# Antibody replacements against ribosomal protein bS16

A histidine on a target helix lies where both antibody chains meet, ringed by aromatic, aliphatic and charged side chains. The target is small ribosomal subunit protein bS16 from Mesomycoplasma hyopneumoniae, and the binder is an antibody Fv. Every structure here, like every gain, loss or tie, is computed rather than measured.

Target sequence: MVRIRLQRMGSKFNPFYKIVVADARAPRDGRFIEALGYYNPQQKFAKVNLEKTYRWLHIGAQVTQTVRNIFSKKGVFKNFLEQKSSRA

Starting antibody: VH: QVQLQQSGAEVKKPGESLKISCKGSGYNFADNFIGWVRQMPGKGLEWMGIIYPEYSVIRYSPSFQGQVTISADKSISTAYMQWSSLKASDTAMYYCAREYMEYSKKKGRATVIGLDIWGQGTMVTVSS VL: DIQMTQSPSTLSASVGDRVTITCRASQSVYRLLAWYQQKPGKAPKLLIYQASTLQSGVPSRFSGSESGTEFTLTISSLQPDDFATYYCQQFLFGMRTFGQGTKLEIK

Folding the sequences together gives this model.
């Protein structure tokens, strides 16, 4: 089972996170499979590789609550799930 | 052309092992999902599991978890299904299929297409 | 687990008839649903994806629609080539579930 989570990269006074896909059993700050982007909590700024992220959501990667909050603010779930019907 | 070519029909006895193959061509095999589908004689389609070959990330249907092993060798664009000990109830047609998701960078959107390319199937017969 | 309940199990119809086949999901799958056609001895063929979008090369007499958790495949004027078994499949987040199938037979 795989999970999308934050991995700490910054310092005590300058926190910075990588958004990663990892095995659910892997240590929180250990090995990961693929990097999807980053998050700066002080600036409330995230950069997300949408193509890679959609692929992992489609295969069923679990998403931690903190990443879910980031993805919701960025519209990741809305853009992935909401498709309008093509009707003439 | 995008194709999935499966290994030939198998006739086996209970307790024997088996590994069947599904070779992809005409597309980026490693970066696309391969799903496996069972169809027992006269029955419907059953989803067994899926693999993302680039990282060998596998998800099984709960009904098939621990019953089969899905794998891939991306260097030869081939996915596999393997049984360690066949049962008569494993007699079925087994399909592999590409599961395709189209991404538009311009629109920043993905479209789930589903199982758009199917292998021809591998008939597995297990009998005394 | 998401269940897909397909109805009817068997449907008898004549050439020229309008035919509808229904799949109901046990919970929302959004528009992540596909329809497949399978003829005896052949692999399934994708007809419709994203609930209502026709796959390339599929005749316009086929259409798909959804309302909540209910999805419908319609064939507007049945042709001889359309006698087959039809399956829906959902794709929401890691699980893929087929309906049990609808066999469309000549009356």
């Amino acid at each position: 089972m795989v999970r999308i989570r934050l991995q700490r990269m910054g310092s005590k006074f300058n926190p910075f996170y990588k958004i990663v896909v990892a095995d659910a059993r892997a240590p929180r700050d250990g090995r990961f499979i693929e990097a999807l982007g980053y998050y700066n909590p002080q600036q409330k700024f995230a950069k997300v590789n949408l193509e890679k992220t959609y692929r992992w959501l489609h295969i069923g990667a679990q998403v931690t609550q903190t990443v879910r909050n980031i993805f919701s603010k960025k519209g990741v779930f809305k853009n992935f799930l909401e498709q309008k019907s093509s009707r003439a | 052309q995008v194709q999935l070519q499966q290994s030939g029909a198998e006739v086996k006895k209970p307790g024997e092992s088996l590994k069947i193959s599904c070779k992809g061509s005409g597309y980026n095999f490693a970066d696309n999902f391969i799903g496996w589908v069972r169809q027992m004689p006269g029955k419907g389609l059953e989803w067994m599991g899926i693999i993302y070959p680039e990282y060998s990330v596998i998800r099984y249907s709960p009904s098939f978890q621990g019953q089969v092993t899905i794998s891939a060798d991306k260097s030869i664009s081939t996915a596999y299904m393997q049984w360690s000990s066949l049962k008569a109830s494993d007699t079925a047609m087994y399909y592999c299929a590409r599961e395709y998701m189209e991404y538009s960078k311009k629109k920043g959107r993905a479209t789930v297409i589903g199982l758009d390319i199917w292998g021809q199937g591998t008939m597995v017969t297990v009998s005394s | 687990d998401i269940q897909m309940t397909q109805s009817p199990s068997t449907l008898s119809a004549s050439v020229g008839d309008r035919v509808t086949i229904t799949c109901r999901a046990s919970q929302s799958v959004y528009r992540l649903l596909a329809w497949y056609q399978q003829k005896p001895g052949k692999a399934p063929k994708l007809l419709i994806y994203q609930a209502s979008t026709l796959q390339s090369g599929v005749p316009s007499r086929f259409s798909g629609s959804e309302s909540g958790t209910e999805f419908t495949l319609t064939i507007s004027s049945l042709q001889p080539d359309d006698f087959a078994t039809y399956y829906c499949q959902q794709f929401l987040f890691g699980m893929r579930t087929f309906g049990q199938g609808t066999k469309l037979e000549i009356k």

That histidine is His58. Antibody residues are labelled HC (heavy chain) or LC (light chain), and unlabelled residues belong to the target. Numbering runs sequentially along each chain. Each mutant is compared with the baseline, the best design so far.

## Mutant 1

Q: What does LC Leu92 to Phe do in CDR-L3?

A: It is predicted to be harmless, and the baseline stays. The ring rests against Leu81, which leucine only grazes, but LC Arg31 loses contact with Gln83 and Ser85, possibly cancelling any gain.

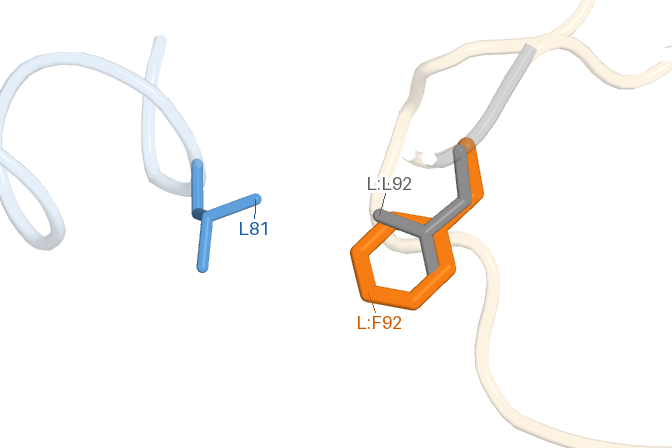
LC Leu92 to Phe, with the old side chain gray, the new one orange and target Leu81 blue. Here and below, any dashes link polar atoms that lie close in one sampled model; the text goes by what most predictions agree on, which may be fewer bonds.

## Mutant 2

Q: How does HC Phe33 to Tyr, in CDR-H1, fare?

A: Computed binding goes down sharply. Phenylalanine lies against Arg55, His58 and Ile59, while tyrosine trades the Arg55 packing for a hydrogen bond to that residue's backbone. Accommodating the hydroxyl may cost more than the bond repays.

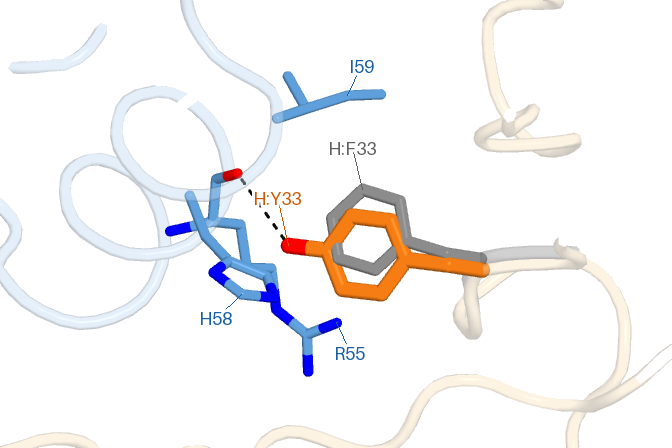
HC Phe33 to Tyr beside target Arg55, His58 and Ile59.

## Mutant 3

Q: What follows from LC Ser52 to Gly in CDR-L2?

A: Computed binding holds steady, so the baseline keeps serine. Glycine gives up a hydrogen bond to Ser85, suggesting that this bond near the target's tail contributes little.

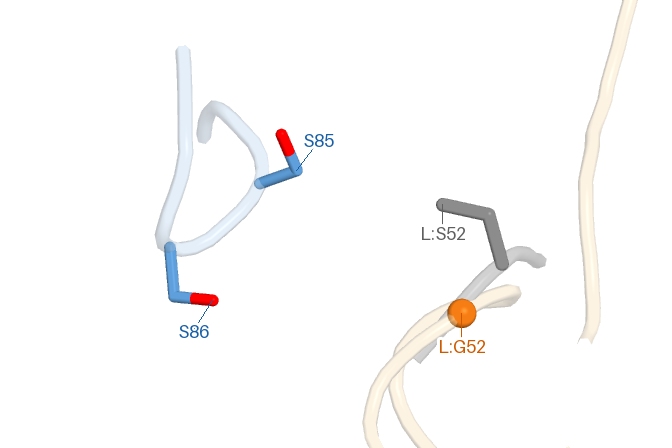
LC Ser52 to Gly near target Ser85 and Ser86.

## Mutant 4

Q: What about HC Tyr103 to Phe in CDR-H3?

A: The mutant ties in silico and is not adopted. Either ring contacts Leu50, Glu51 and Tyr54, so the hydroxyl appears dispensable, as does the lost contact between LC Arg31 and Ser85.

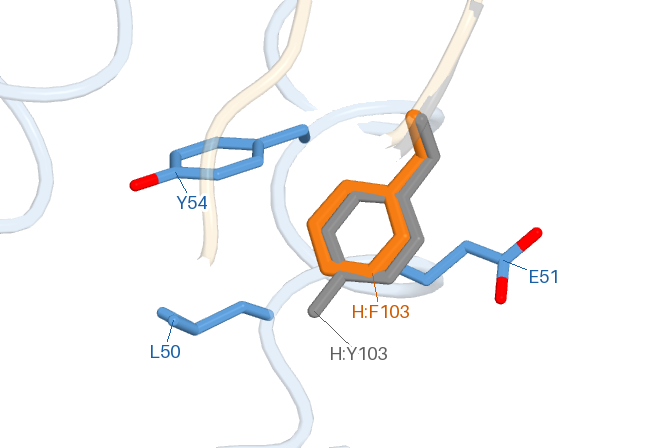
HC Tyr103 to Phe with target Leu50, Glu51 and Tyr54.

## Mutant 5

Q: What is the effect of HC Ala110 to Pro in CDR-H3?

A: It is predicted to be helpful and joins the baseline. Proline keeps alanine's contacts with Tyr54 and Phe80, though the backbone hydrogen bond to Gln83 goes. Elsewhere, HC Ile50 meets Ile59 and HC Arg109 meets Asn79, while HC Val112, LC Arg31 and LC Phe93 shed contacts. Proline restricts backbone motion and may hold the loop in a suitable shape.

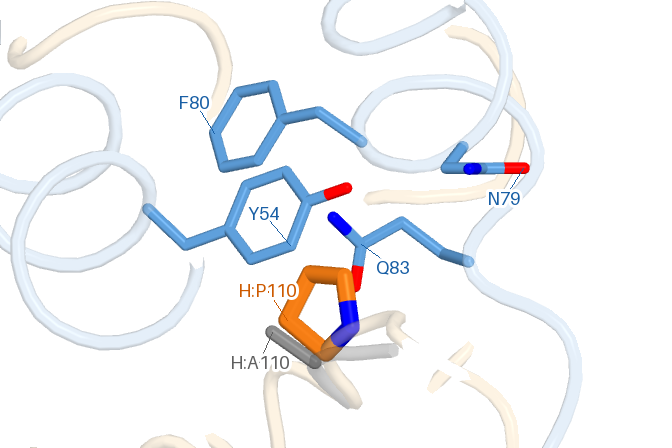
HC Ala110 to Pro among target Tyr54, Asn79, Phe80 and Gln83.

## Mutant 6

Q: How does HC Pro110 to Glu compare?

A: This replacement is computed to be strongly unfavorable. Glutamate still touches Tyr54 and Phe80, but HC Arg109 leaves Asn79. A looser loop and a charge beside aromatic rings are plausible costs.

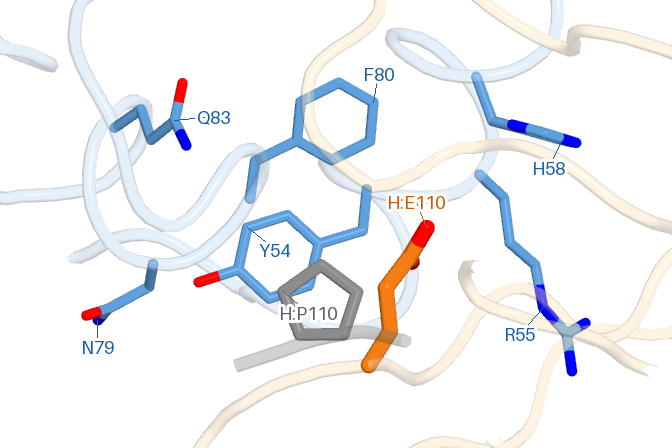
HC Pro110 to Glu with target residues including Tyr54 and Phe80.

## Mutant 7

Q: And HC Pro110 to Tyr?

A: The mutant is expected to be a weaker binder. Tyrosine stays on Tyr54 but leaves Phe80, hydrogen bonding to Arg55 and the Glu51 backbone. The HC Ile50 and HC Arg109 contacts that came with proline disappear. The new bonds apparently cannot make up for proline's fit.

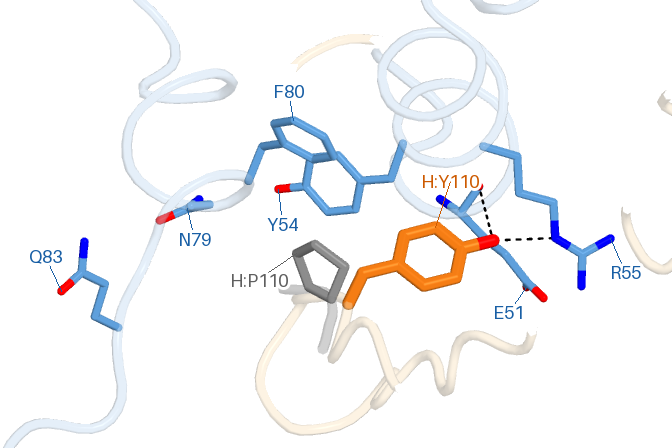
HC Pro110 to Tyr near target Glu51, Tyr54, Arg55 and Phe80.

## Mutant 8

Q: What happens with HC Arg109 to Tyr, next door in CDR-H3?

A: The computed effect is neutral, and arginine stays. Beyond arginine's contact with Asn79, tyrosine reaches Tyr54, Phe80 and Gln83 and bonds to the Ser85 backbone. However, HC Gly108 loses its backbone hydrogen bond to Tyr54, perhaps offsetting the broader contact.

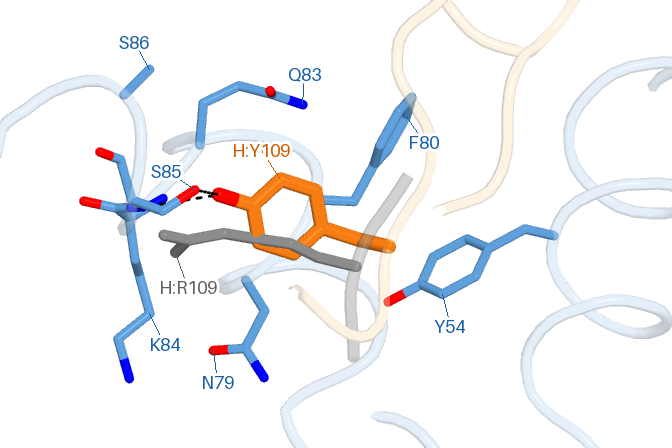
HC Arg109 to Tyr with target Tyr54, Asn79, Phe80, Gln83 and Ser85.

## Mutant 9

Q: What does HC Ile50 to Trp do in CDR-H2?

A: It underperforms badly in silico. Both side chains touch Ile59, but with tryptophan, HC Phe33 parts from Arg55 and HC Tyr52 from Trp56. The bulky indole probably displaces its neighbors.

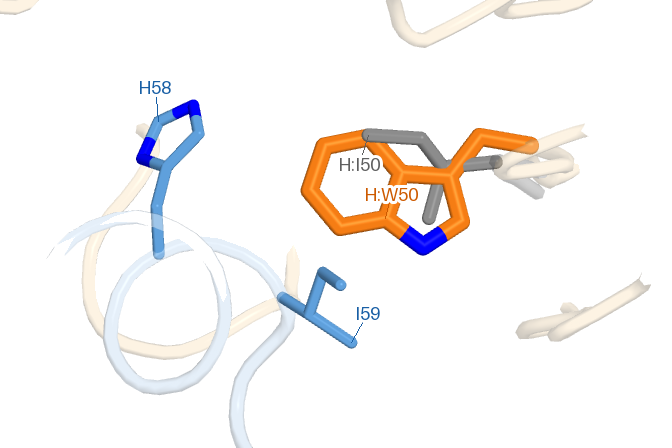
HC Ile50 to Trp beside target His58 and Ile59.

## Mutant 10

Q: How does HC Val57 to Ala, also in CDR-H2, fare?

A: Computed binding goes down. Valine spans Val2 and Trp56, whereas alanine reaches only Trp56, which HC Tyr52 no longer touches. Contacts shift both ways elsewhere, but an underfilled hydrophobic patch is a likely cause.

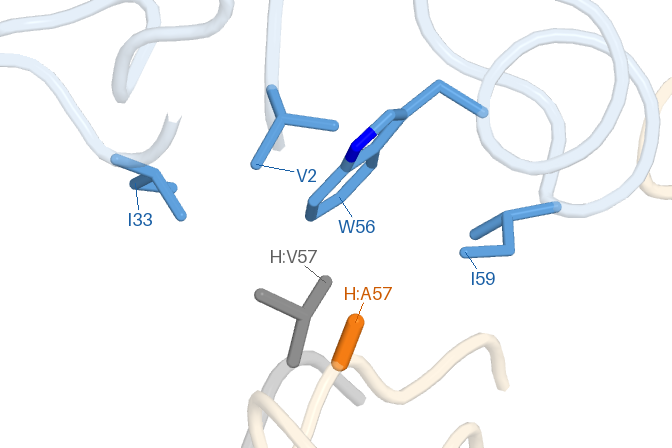
HC Val57 to Ala with target Val2, Ile33, Trp56 and Ile59.

## Mutant 11

Q: What comes of HC Met101 to Asp in CDR-H3?

A: It is predicted to be very harmful. Methionine nestles among Tyr54, Arg55 and His58. The mutant cannot be placed reliably on the target, so its contacts are unknown. A short, charged side chain may be a poor substitute for that nonpolar packing, even near Arg55.

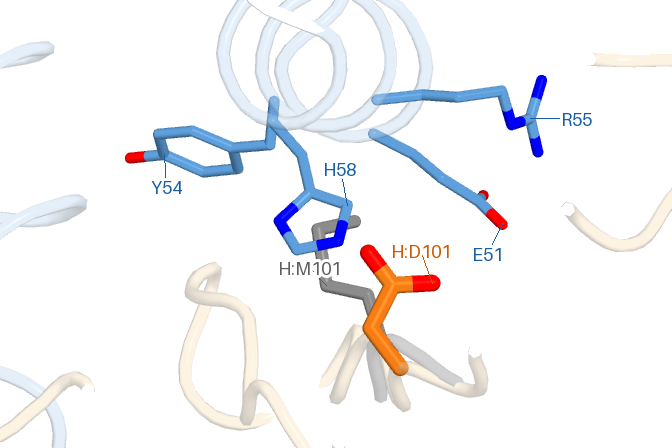
HC Met101 to Asp with target Glu51, Tyr54, Arg55 and His58.

## Mutant 12

Q: What about HC Pro110 to Thr?

A: Threonine is computed to be unfavorable. It preserves contact with Tyr54 and Phe80, while HC Arg109 loses Asn79. Alanine, glutamate, tyrosine and threonine all trail proline, which points to loop shape as the common factor.

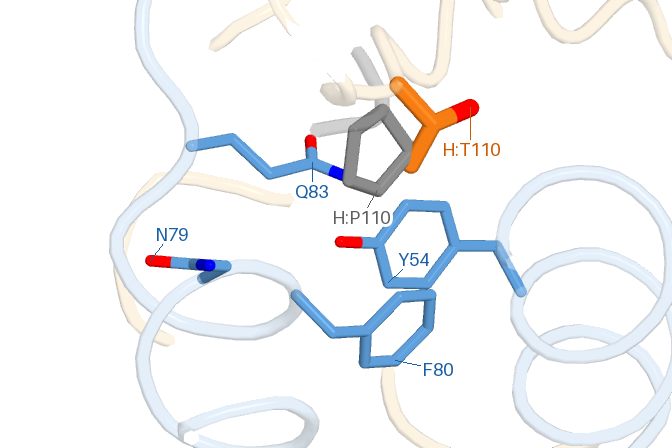
HC Pro110 to Thr among target Tyr54, Asn79, Phe80 and Gln83.

## Mutant 13

Q: How does HC Arg109 to Ile compare?

A: It is predicted to be harmless but is not carried forward. Isoleucine keeps Asn79 and adds Lys84, and HC Arg59 gains a bond to the Ile59 backbone. With arginine, tyrosine and isoleucine all level, this position seems tolerant.

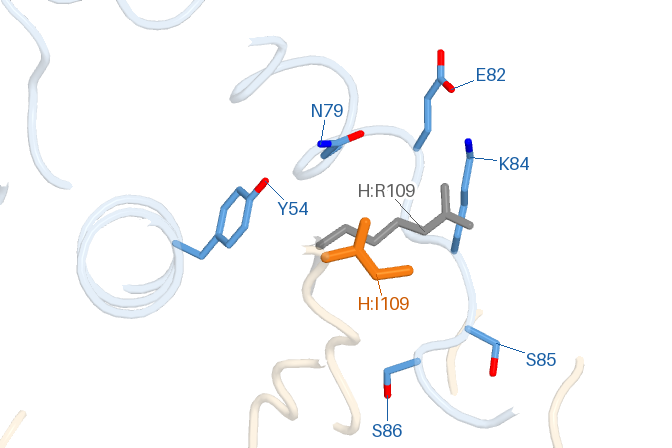
HC Arg109 to Ile near target Asn79, Glu82 and Lys84.

## Mutant 14

Q: What follows from LC Leu32 to Phe in CDR-L1?

A: Computed binding goes up, making this mutant the baseline. Leucine touches polar Gln83, whereas phenylalanine settles against Phe80 and Leu81, probably a better hydrophobic match. HC Arg59 gains a bond to the Ile59 backbone and LC Arg31 reaches Glu82, although HC Asp31 loses its salt bridge with Arg55 and LC Arg96 its bond to the His58 side chain.

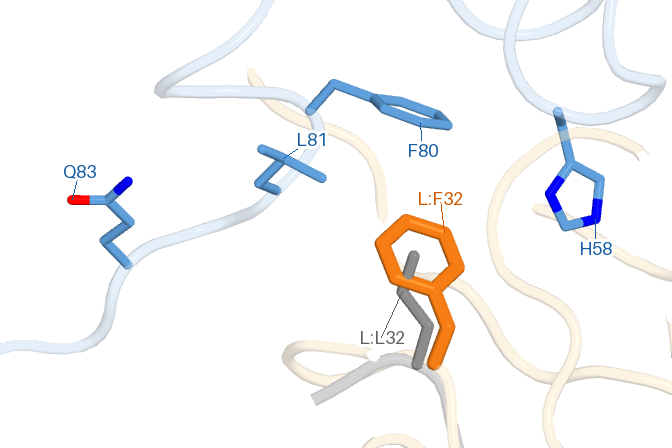
LC Leu32 to Phe with target His58, Phe80, Leu81 and Gln83.

## Mutant 15

Q: What does HC Ile58 to Thr do in CDR-H2?

A: Predicted binding is about the same, and the baseline stands. Neither side chain has a lasting contact with the target, which likely explains the tie.

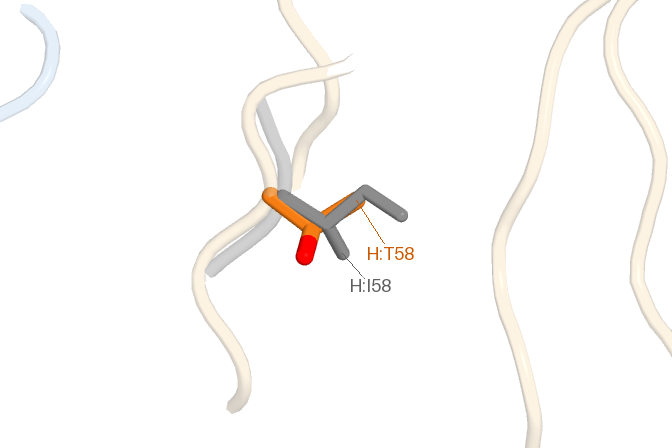
HC Ile58 to Thr, with no target residue near enough to draw.

## Mutant 16

Q: What is the effect of LC Phe91 to Ile in CDR-L3?

A: A much weaker binder is expected. Phenylalanine presses against His58, which isoleucine scarcely reaches. Other contacts rearrange, and the HC Asp31 salt bridge returns, but these shifts seem unable to replace a flat ring against the histidine.

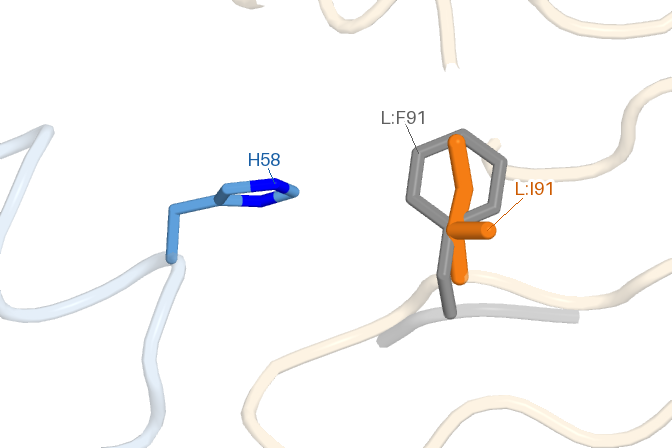
LC Phe91 to Ile beside target His58.

## Mutant 17

Q: How does LC Arg31 to Met, in CDR-L1, fare?

A: It underperforms in silico. In this baseline, arginine forms a salt bridge with Glu82 and a hydrogen bond to the Phe80 backbone. Uncharged methionine makes neither and only brushes Ser85, which probably accounts for the drop. HC Tyr52 also loses its bond to Arg55.

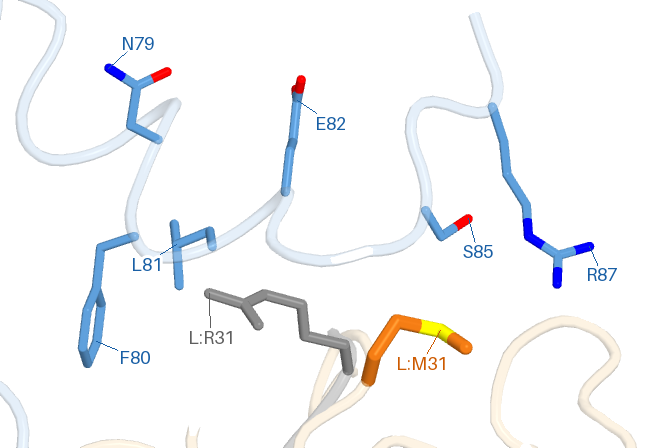
LC Arg31 to Met near target Phe80, Glu82 and Ser85.

## What this target wants from a binder

The best design carries HC Ala110 to Pro and LC Leu32 to Phe, and it far outperforms the start in silico.

Final antibody: VH: QVQLQQSGAEVKKPGESLKISCKGSGYNFADNFIGWVRQMPGKGLEWMGIIYPEYSVIRYSPSFQGQVTISADKSISTAYMQWSSLKASDTAMYYCAREYMEYSKKKGRPTVIGLDIWGQGTMVTVSS VL: DIQMTQSPSTLSASVGDRVTITCRASQSVYRFLAWYQQKPGKAPKLLIYQASTLQSGVPSRFSGSESGTEFTLTISSLQPDDFATYYCQQFLFGMRTFGQGTKLEIK

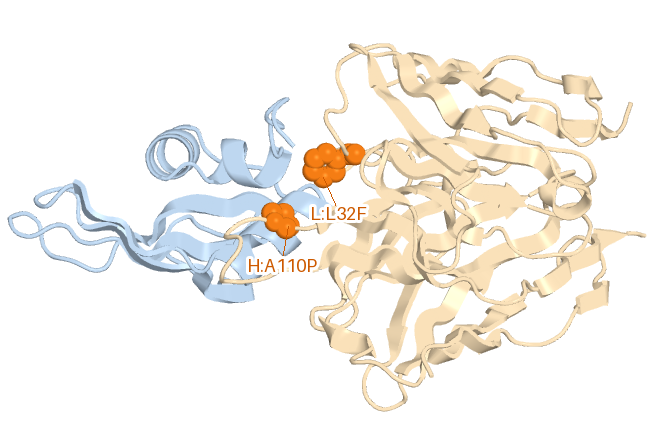
The final complex, with the target pale blue, the binder pale orange, and HC Pro110 and LC Phe32 as orange spheres.

The predictions favor close nonpolar packing around His58 and its helix: phenylalanine at HC 33 and LC 91, methionine at HC 101, and moderately sized aliphatic residues at HC 50 and HC 57. HC Glu99 and LC Arg96 add hydrogen bonds to His58, though neither is tested by replacement. Around Phe80, the predictions favor proline at HC 110, an aromatic ring at LC 32 and arginine at LC 31 to pair with Glu82.

They disfavor a hydroxyl at HC 33, acidic residues at HC 101 or HC 110, great bulk at HC 50, a smaller side chain at HC 57 and loss of the ring at LC 91. HC 58, HC 103, HC 109, LC 52 and LC 92 tolerate the replacements tried, without a clear gain. Extra contacts alone are a poor guide to predicted binding, since a new side chain can also cost its neighbors theirs.